Biochemist: The target is HypA, a hydrogenase maturation factor from a bacterium of the PVC group. Where does our antibody Fv sit on it?

Structural biologist: Against a helix and the neighbouring loops and strand. All structures and binding outcomes here are predictions from computer models, not measurements.

Biochemist: The target sequence is: MHEMSIAIEIVHQAERIAREHQASRVDEIEVEVGVMQQVVHEALHLAFEAAVEQTWLQGVKLRITEEPLAAICDDCQNTFTPQIDCFVCPRCGQANARITAGDQILLKSMVCQTPEETAES

The starting heavy (HC) and light (LC) chains are: VH: EVQLVESGGGLVQPGGSLRLSCAASGFTFSSYWMTWVRQAPGKGLEWVSYILSSGGNTYYADSVKGRFTISRDNSKNTLYLQMNSLRAEDTAVYYCARGDQAGPYGGLGVWGQGTLVTVSS VL: DIQMTQSPSSLSASVGDRVTITCQASQDIFDDLNWYQQKPGKAPKLLIYDATTLQTGVPSRFSGSGSGTDFTFTISSLQPEDIATYYCQQDLLGLFTFGQGTKVEIK

Backbone model:
Amino acid sequence: MHEMSIAIEIVHQAERIAREHQASRVDEIEVEVGVMQQVVHEALHLAFEAAVEQTWLQGVKLRITEEPLAAICDDCQNTFTPQIDCFVCPRCGQANARITAGDQILLKSMVCQTPEETAES
Amino acid sequence: EVQLVESGGGLVQPGGSLRLSCAASGFTFSSYWMTWVRQAPGKGLEWVSYILSSGGNTYYADSVKGRFTISRDNSKNTLYLQMNSLRAEDTAVYYCARGDQAGPYGGLGVWGQGTLVTVSS
Amino acid sequence: DIQMTQSPSSLSASVGDRVTITCQASQDIFDDLNWYQQKPGKAPKLLIYDATTLQTGVPSRFSGSGSGTDFTFTISSLQPEDIATYYCQQDLLGLFTFGQGTKVEIK
């Protein structure tokens, strides 16, 4: 399932960040999903809940935001917001554009706890 | 200096109960997640359970769910494993181990020497 | 559940030989794999974490490689003190699964 593969990737990215920051608990994950991924947000929430069930990440709040599409025309260097099914440059009319945003899945932020925060309190 | 010492092992009948203890010293016990790993005679390692640093979050292998309860007392620097409804396949050396990271990732860097549990008629 | 399969179950090699042990995961576990050494009568000792990173104090003759589902542990030049059973272990999602172990002996 497309959304399940994305959910597992989110989990791996979150665990990497948790290791880097010595997090002992994760409360919230914000993910920015590019429109080119064609993700159904409700399906991604369900896939994420399934992926973390009975793990230390169970109950983590997942927030999904959409990364808007952006492109640059290789012929005239115009930057524009294409539609997902139309990459024609509005300035020169050529169909020679490359995506500069909206084709990735980015872990945007994470709210977590560390042992020093809990130990000091 | 960093030490984990298990106790409470012994011989018990099938259906019986035992409580294992793991005394920790040489580190800030309340900052670390803790785990139990067991090894049947002549067999490999099997993860049993872990508990996060605060003690409220516990996780179990399917083979012990509903029968074993992990707990900790951070004021006494002690980890516990309550084992109920014991079966012959629970016969093993039980190791207490500490992760090197604040959360359940990145391997088990500190181990006790183990305590033997024998479940036999 | 994620299953971890080690190969071989046992091996014998001479001092100075290169020794290679493999570990295969039943699904993609990225680099979330650790290697342990257990000498007879002793508790396990962590050697390598995150597939490739040597634990502090571990000799450089030990190394790990791989990602995804296929992982390799190598002893570049086997020493007498390396007689032990070696275990891989995955920790993706905080769900821990060990391989069945590989016993290493000296001829």

Structural biologist: Numbering runs sequentially along each chain. Residues marked HC or LC are the antibody's, and the rest are the target's. Each step is compared with the template, the best design so far.

Biochemist: HC Tyr105 packs against Ala18, Arg19 and Trp56 and hydrogen-bonds to the Ala18 and Ala23 backbones. LC Asp31 forms a salt bridge with Arg16. Does the antibody bind better with HC Y105G and LC D31G?

Structural biologist: No, predicted binding is about the same, so the template stays. HC Gly105 only grazes Arg19, LC Gly31 makes a backbone hydrogen bond to Arg16, and HC Ala102 shifts onto Arg19. The contacts don't explain why so much loss is tolerated.

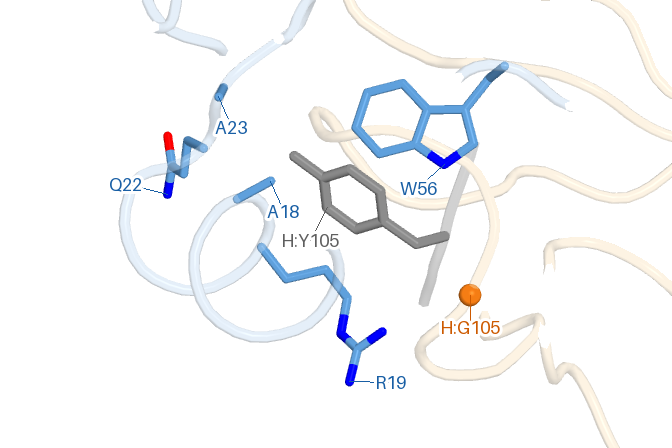
HC Y105G near Arg19, Ala23 and Trp56, with the old side chain gray, the new residue orange and the target blue. In every panel, a dashed line is a polar contact in that particular model; the description keeps to bonds found in a majority of the models.

Biochemist: HC Asp100 has no stable contact, and LC Asp91 brushes Glu15 and Arg19. Are HC D100E and LC D91E an improvement?

Structural biologist: Yes, a predicted improvement, and both carry forward. LC Glu91 gains a salt bridge and a backbone hydrogen bond to Arg19, while HC Glu100 still makes no stable contact. The longer LC acid probably reaches the arginine better, though neither mutation is assessed alone.

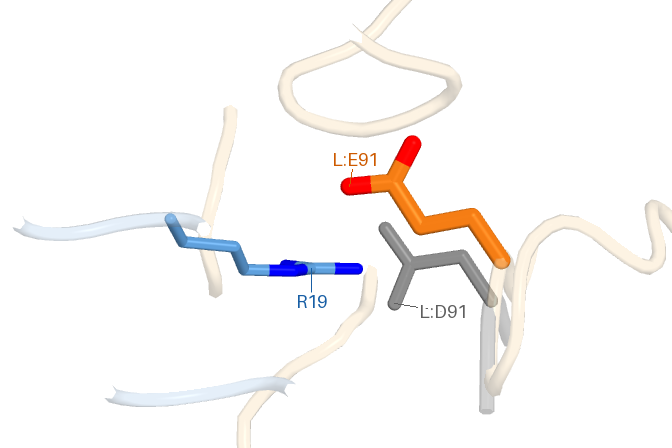
LC D91E beside Arg19.

Biochemist: LC Leu92 grazes Glu15. LC Leu93 packs against Val11 and Thr55, its backbone bonding to Glu15. Explain what LC L92I and L93R do.

Structural biologist: They impair predicted binding. LC Ile92 still grazes Glu15, and LC Arg93 keeps the old contacts, adding Glu15 packing and a bond to the Ala51 backbone. Burying a charge beside Val11 may cost more than those contacts return.

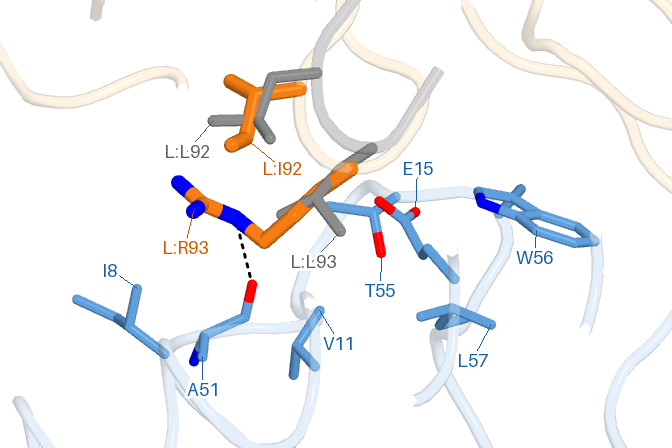
LC L92I and L93R near Val11, Glu15, Ala51 and Thr55.

Biochemist: HC Pro104 rests against Trp56, and LC Leu93 against Val11 and Thr55. If I dropped HC P104F with LC L93G, would I miss a better binder?

Structural biologist: No, predicted binding declines sharply, and the model cannot place the antibody reliably. Losing both proline's rigidity and leucine's hydrophobic packing could unsettle two loops.

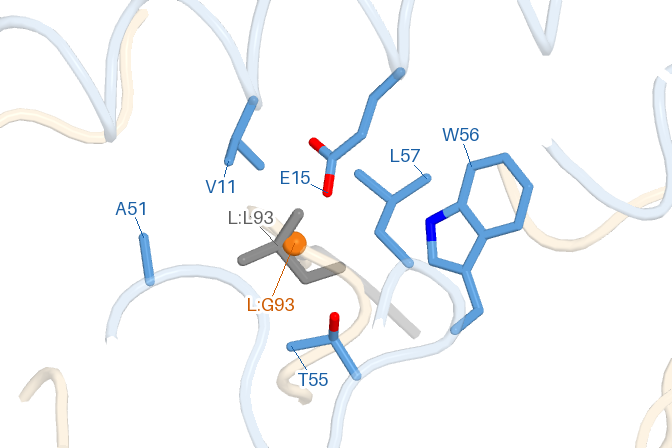
LC L93G near Val11, Glu15 and Thr55.

Biochemist: HC Leu52 brushes Ser24, and LC Glu91 pairs with Arg19. Is binding better with HC L52P and LC E91P?

Structural biologist: No, it is predicted to be far worse, with no dependable binding geometry. Proline cannot form that salt bridge, and either substitution might distort the backbone.

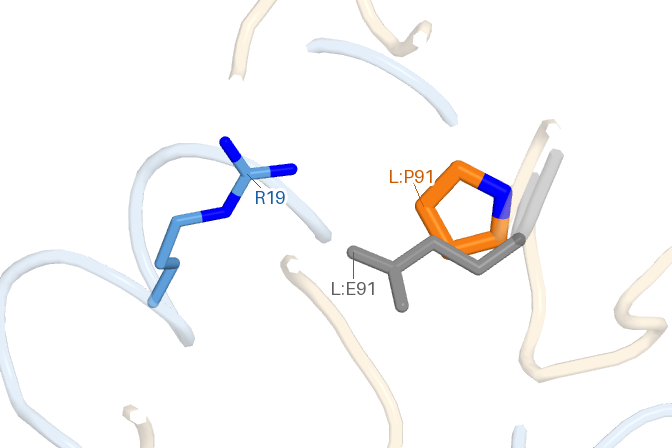
LC E91P beside Arg19.

Biochemist: HC Thr28 just reaches Thr118, and LC Leu92 grazes Glu15. Do HC T28L and LC L92S improve on the template?

Structural biologist: Yes, in the prediction, and both are kept. HC Leu28 has no stable contact, and LC Ser92 only skims His12 and Glu15. However, LC Leu93 gains a backbone-to-backbone hydrogen bond with Trp56, and LC Phe30 packs against Arg16. The benefit may be indirect, through better seating of the loops.

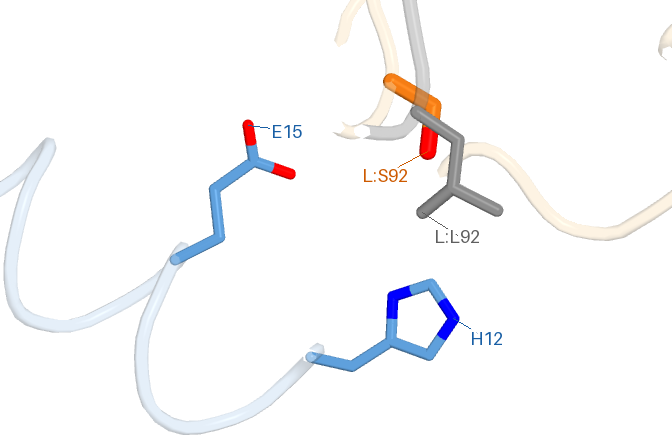
LC L92S near His12 and Glu15.

Biochemist: LC Asp32 forms salt bridges with Arg16 and Arg19 but lies near the like-charged Glu15. LC Leu95 packs against Thr55. What do LC D32Y and L95R do?

Structural biologist: They enhance predicted binding and join the template. LC Tyr32 packs against Glu15 and Arg19, while LC Arg95 keeps Thr55 and hydrogen-bonds to the Gln54 backbone. Relief of repulsion and the added bond together plausibly outweigh the lost salt bridges.

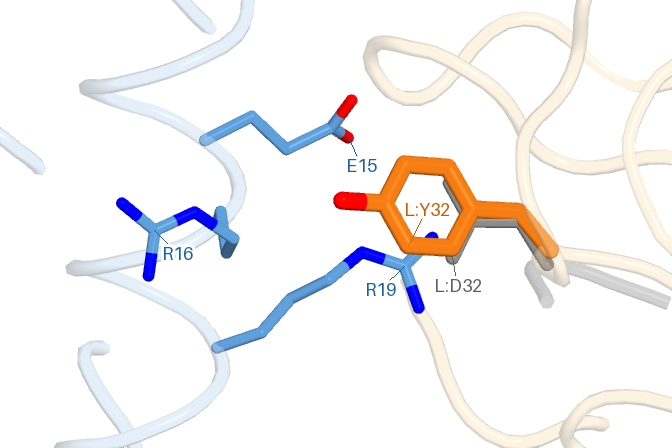
LC D32Y near Glu15, Arg16 and Arg19.

Biochemist: HC Ala102 nestles against Gln22, Ser24 and Pro115, and LC Ser92 skims His12 and Glu15. Would skipping HC A102V with LC S92L lose a better binder?

Structural biologist: No, it is expected to bind about the same, so the template stands. LC Leu92 packs against His12, but HC Val102 loses Gln22, as does the hydrogen bond from HC Gln101. Gain and loss may cancel.

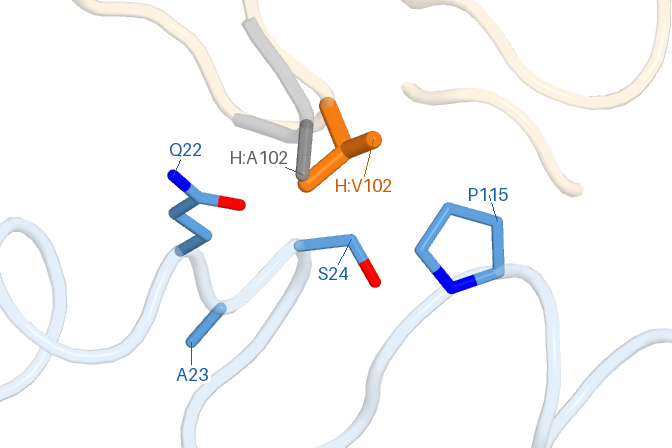
HC A102V near Gln22, Ser24 and Pro115.

Biochemist: HC Tyr50 brushes Trp56. HC Tyr105 lies against Arg19, Gln22 and Trp56 and bonds to the Ala23 backbone. Do HC Y50M and Y105Q give better binding?

Structural biologist: No, the prediction is far worse, with no trustworthy placement. Losing both rings near Trp56 may be too much. Since HC Gly105 is tolerated in the first step, I can't simply blame losing HC Tyr105.

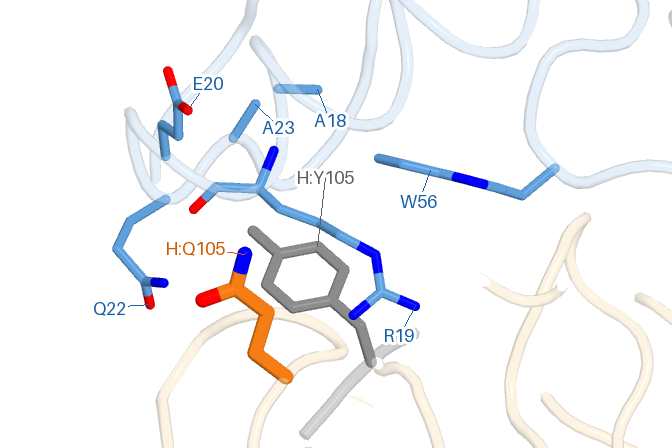
HC Y105Q, overlaid on the template's pose, near Arg19, Gln22, Ala23 and Trp56.

Biochemist: HC Leu28 has no stable contact, and HC Ala102 touches Gln22, Ser24 and Pro115. Is HC L28T with A102V an improvement?

Structural biologist: No, a predicted setback. HC Thr28 grazes Thr118, and both Gln22 contacts vanish again. Valine may crowd that corner, this time without LC Leu92 to compensate, though the HC 28 reversal could contribute.

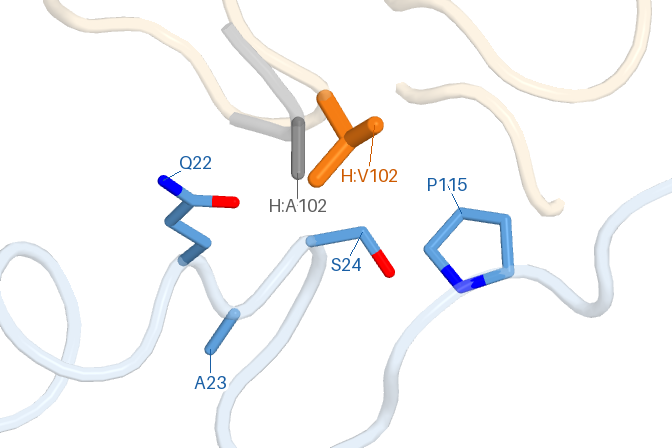
HC A102V beside Gln22, Ala23, Ser24 and Pro115.

Biochemist: HC Gly103 skims Ala23 and Ser24, and HC Pro104 meets Trp56. Explain the effect of HC G103Y and P104V.

Structural biologist: They severely impair predicted binding, leaving the antibody's position uncertain. The glycine-proline pair probably shapes a tight turn with little room for bulk.

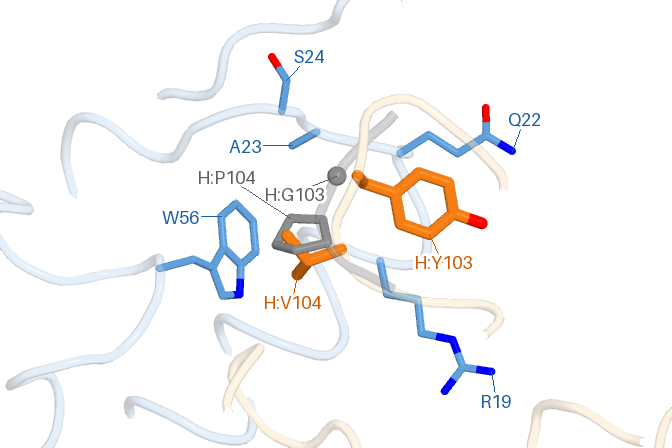
HC G103Y and P104V near Ala23, Ser24 and Trp56.

Biochemist: HC Tyr59 packs against Thr55 and Trp56, and HC Gly103 skims Ala23 and Ser24. I'm tempted to drop HC Y59E with G103A. Would I miss a better binder?

Structural biologist: No, predicted binding declines. HC Glu59 packs only against Gln54. HC Ala103 meets Ser24 and Trp56, and HC Tyr50 bonds to the Trp56 backbone, but HC Gln101 and HC Ala102 lose Gln22. That loss and the missing ring probably outweigh the gains.

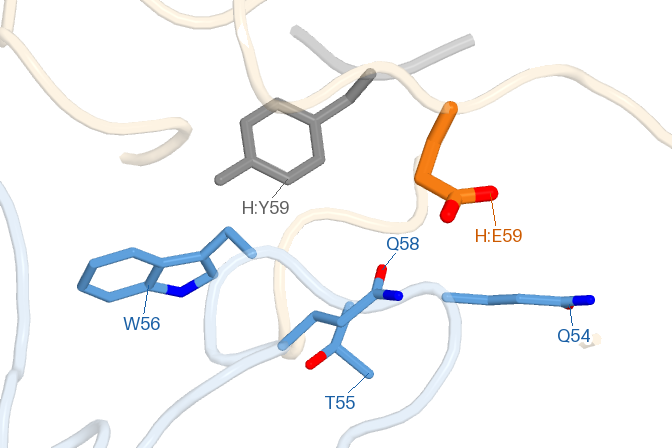
HC Y59E near Gln54, Thr55 and Trp56.

Biochemist: HC Asn57 brushes Arg25, and LC Gly94 brushes Glu15 and Trp56. Does the antibody bind better with HC N57D and LC G94Y?

Structural biologist: No, far worse in the model. Neither new residue holds a contact, and LC Leu93 loses its backbone bonds to Glu15 and Trp56. The LC loop may need glycine to adopt its shape.

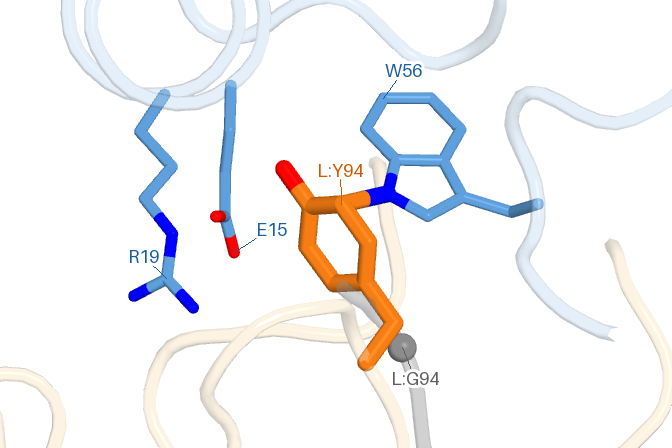
LC G94Y near Glu15, Arg19 and Trp56.

Biochemist: HC Leu52 grazes Ser24, and LC Gly94 lies by Glu15 and Trp56. Is HC L52I with LC G94P an improvement?

Structural biologist: No, a large predicted setback, without a credible docked structure. That again fits a need for glycine, although both HC Leu52 replacements also appear in much poorer designs.

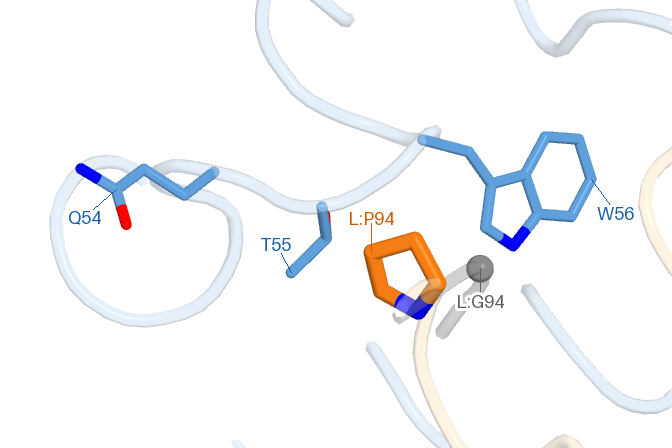
LC G94P near Gln54, Thr55 and Trp56.

Biochemist: LC Tyr32 packs against Glu15 and Arg19. LC Leu93 touches Val11, His12, Glu15 and Thr55, with backbone bonds to Glu15 and Trp56. What do LC Y32P and L93Y do?

Structural biologist: They greatly impair predicted binding. LC Pro32 keeps only Arg19. LC Tyr93 reaches Ile8 and bonds to His12 but loses Thr55 and Trp56. The Arg19 salt bridge also passes from LC Glu91 to LC Asp31, suggesting displaced loops.

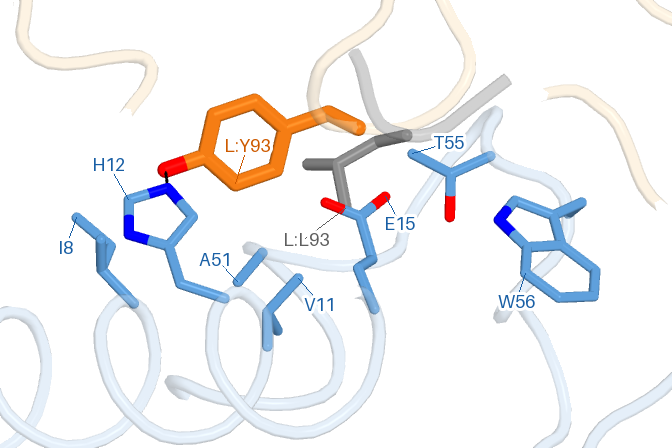
LC L93Y near Ile8, Val11, His12, Thr55 and Trp56.

Biochemist: LC Phe30 packs against His12, and LC Arg95 holds Thr55 and the Gln54 backbone. Would omitting LC F30Q with R95N lose a better binder?

Structural biologist: No, predicted binding falls. LC Gln30 hydrogen-bonds to Arg16, but it and LC Leu93 lose their His12 packing. LC Asn95 only brushes Gln54 and Thr55, probably being too short.

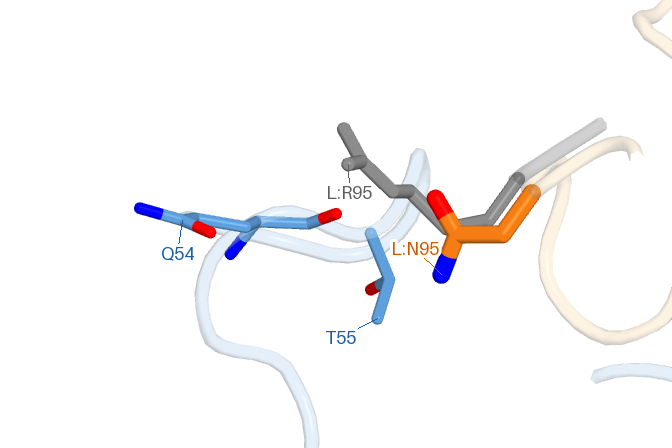
LC R95N near Gln54 and Thr55.

Biochemist: Which design is best overall?

Structural biologist: The one with HC T28L and D100E plus LC D32Y, D91E, L92S and L95R. It is predicted to bind far better than the start, with moderate confidence in the interface.

Its sequence is: VH: EVQLVESGGGLVQPGGSLRLSCAASGFLFSSYWMTWVRQAPGKGLEWVSYILSSGGNTYYADSVKGRFTISRDNSKNTLYLQMNSLRAEDTAVYYCARGEQAGPYGGLGVWGQGTLVTVSS VL: DIQMTQSPSSLSASVGDRVTITCQASQDIFDYLNWYQQKPGKAPKLLIYDATTLQTGVPSRFSGSGSGTDFTFTISSLQPEDIATYYCQQESLGRFTFGQGTKVEIK

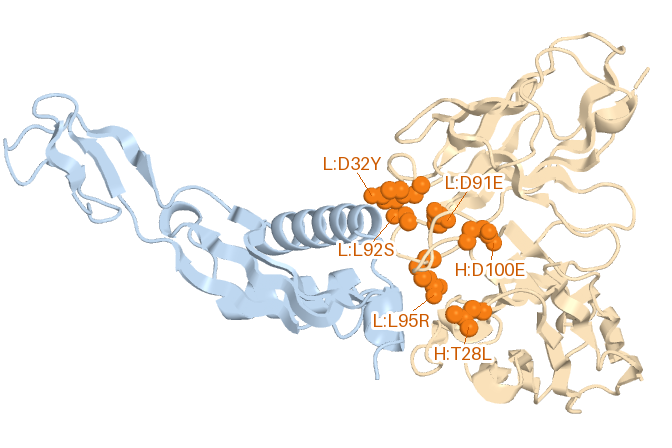
The final complex, with the target pale blue, the antibody pale orange and mutated side chains as orange spheres.

Biochemist: So what does this target want from a binder?

Structural biologist: Allowing for the paired mutations, the predictions favor acids at Arg19, from LC Glu91 and LC Asp50, and neutral rings along the helix, with LC Tyr32 by Glu15 and LC Phe30 on His12. They favor leucine at LC 93, bridging Val11 and Thr55, and a long hydrogen-bond donor at LC 95 for the Gln54 backbone. HC Tyr59, HC Pro104 and HC Tyr105 cover Trp56, though the last looks less essential, while HC Gln101 and a small HC 102 hold Gln22.

They disfavor charge or aromatic bulk at LC 93, new prolines in these loops, and replacing HC Gly103, HC Pro104 or LC Gly94, which probably preserve the loop shapes this site needs.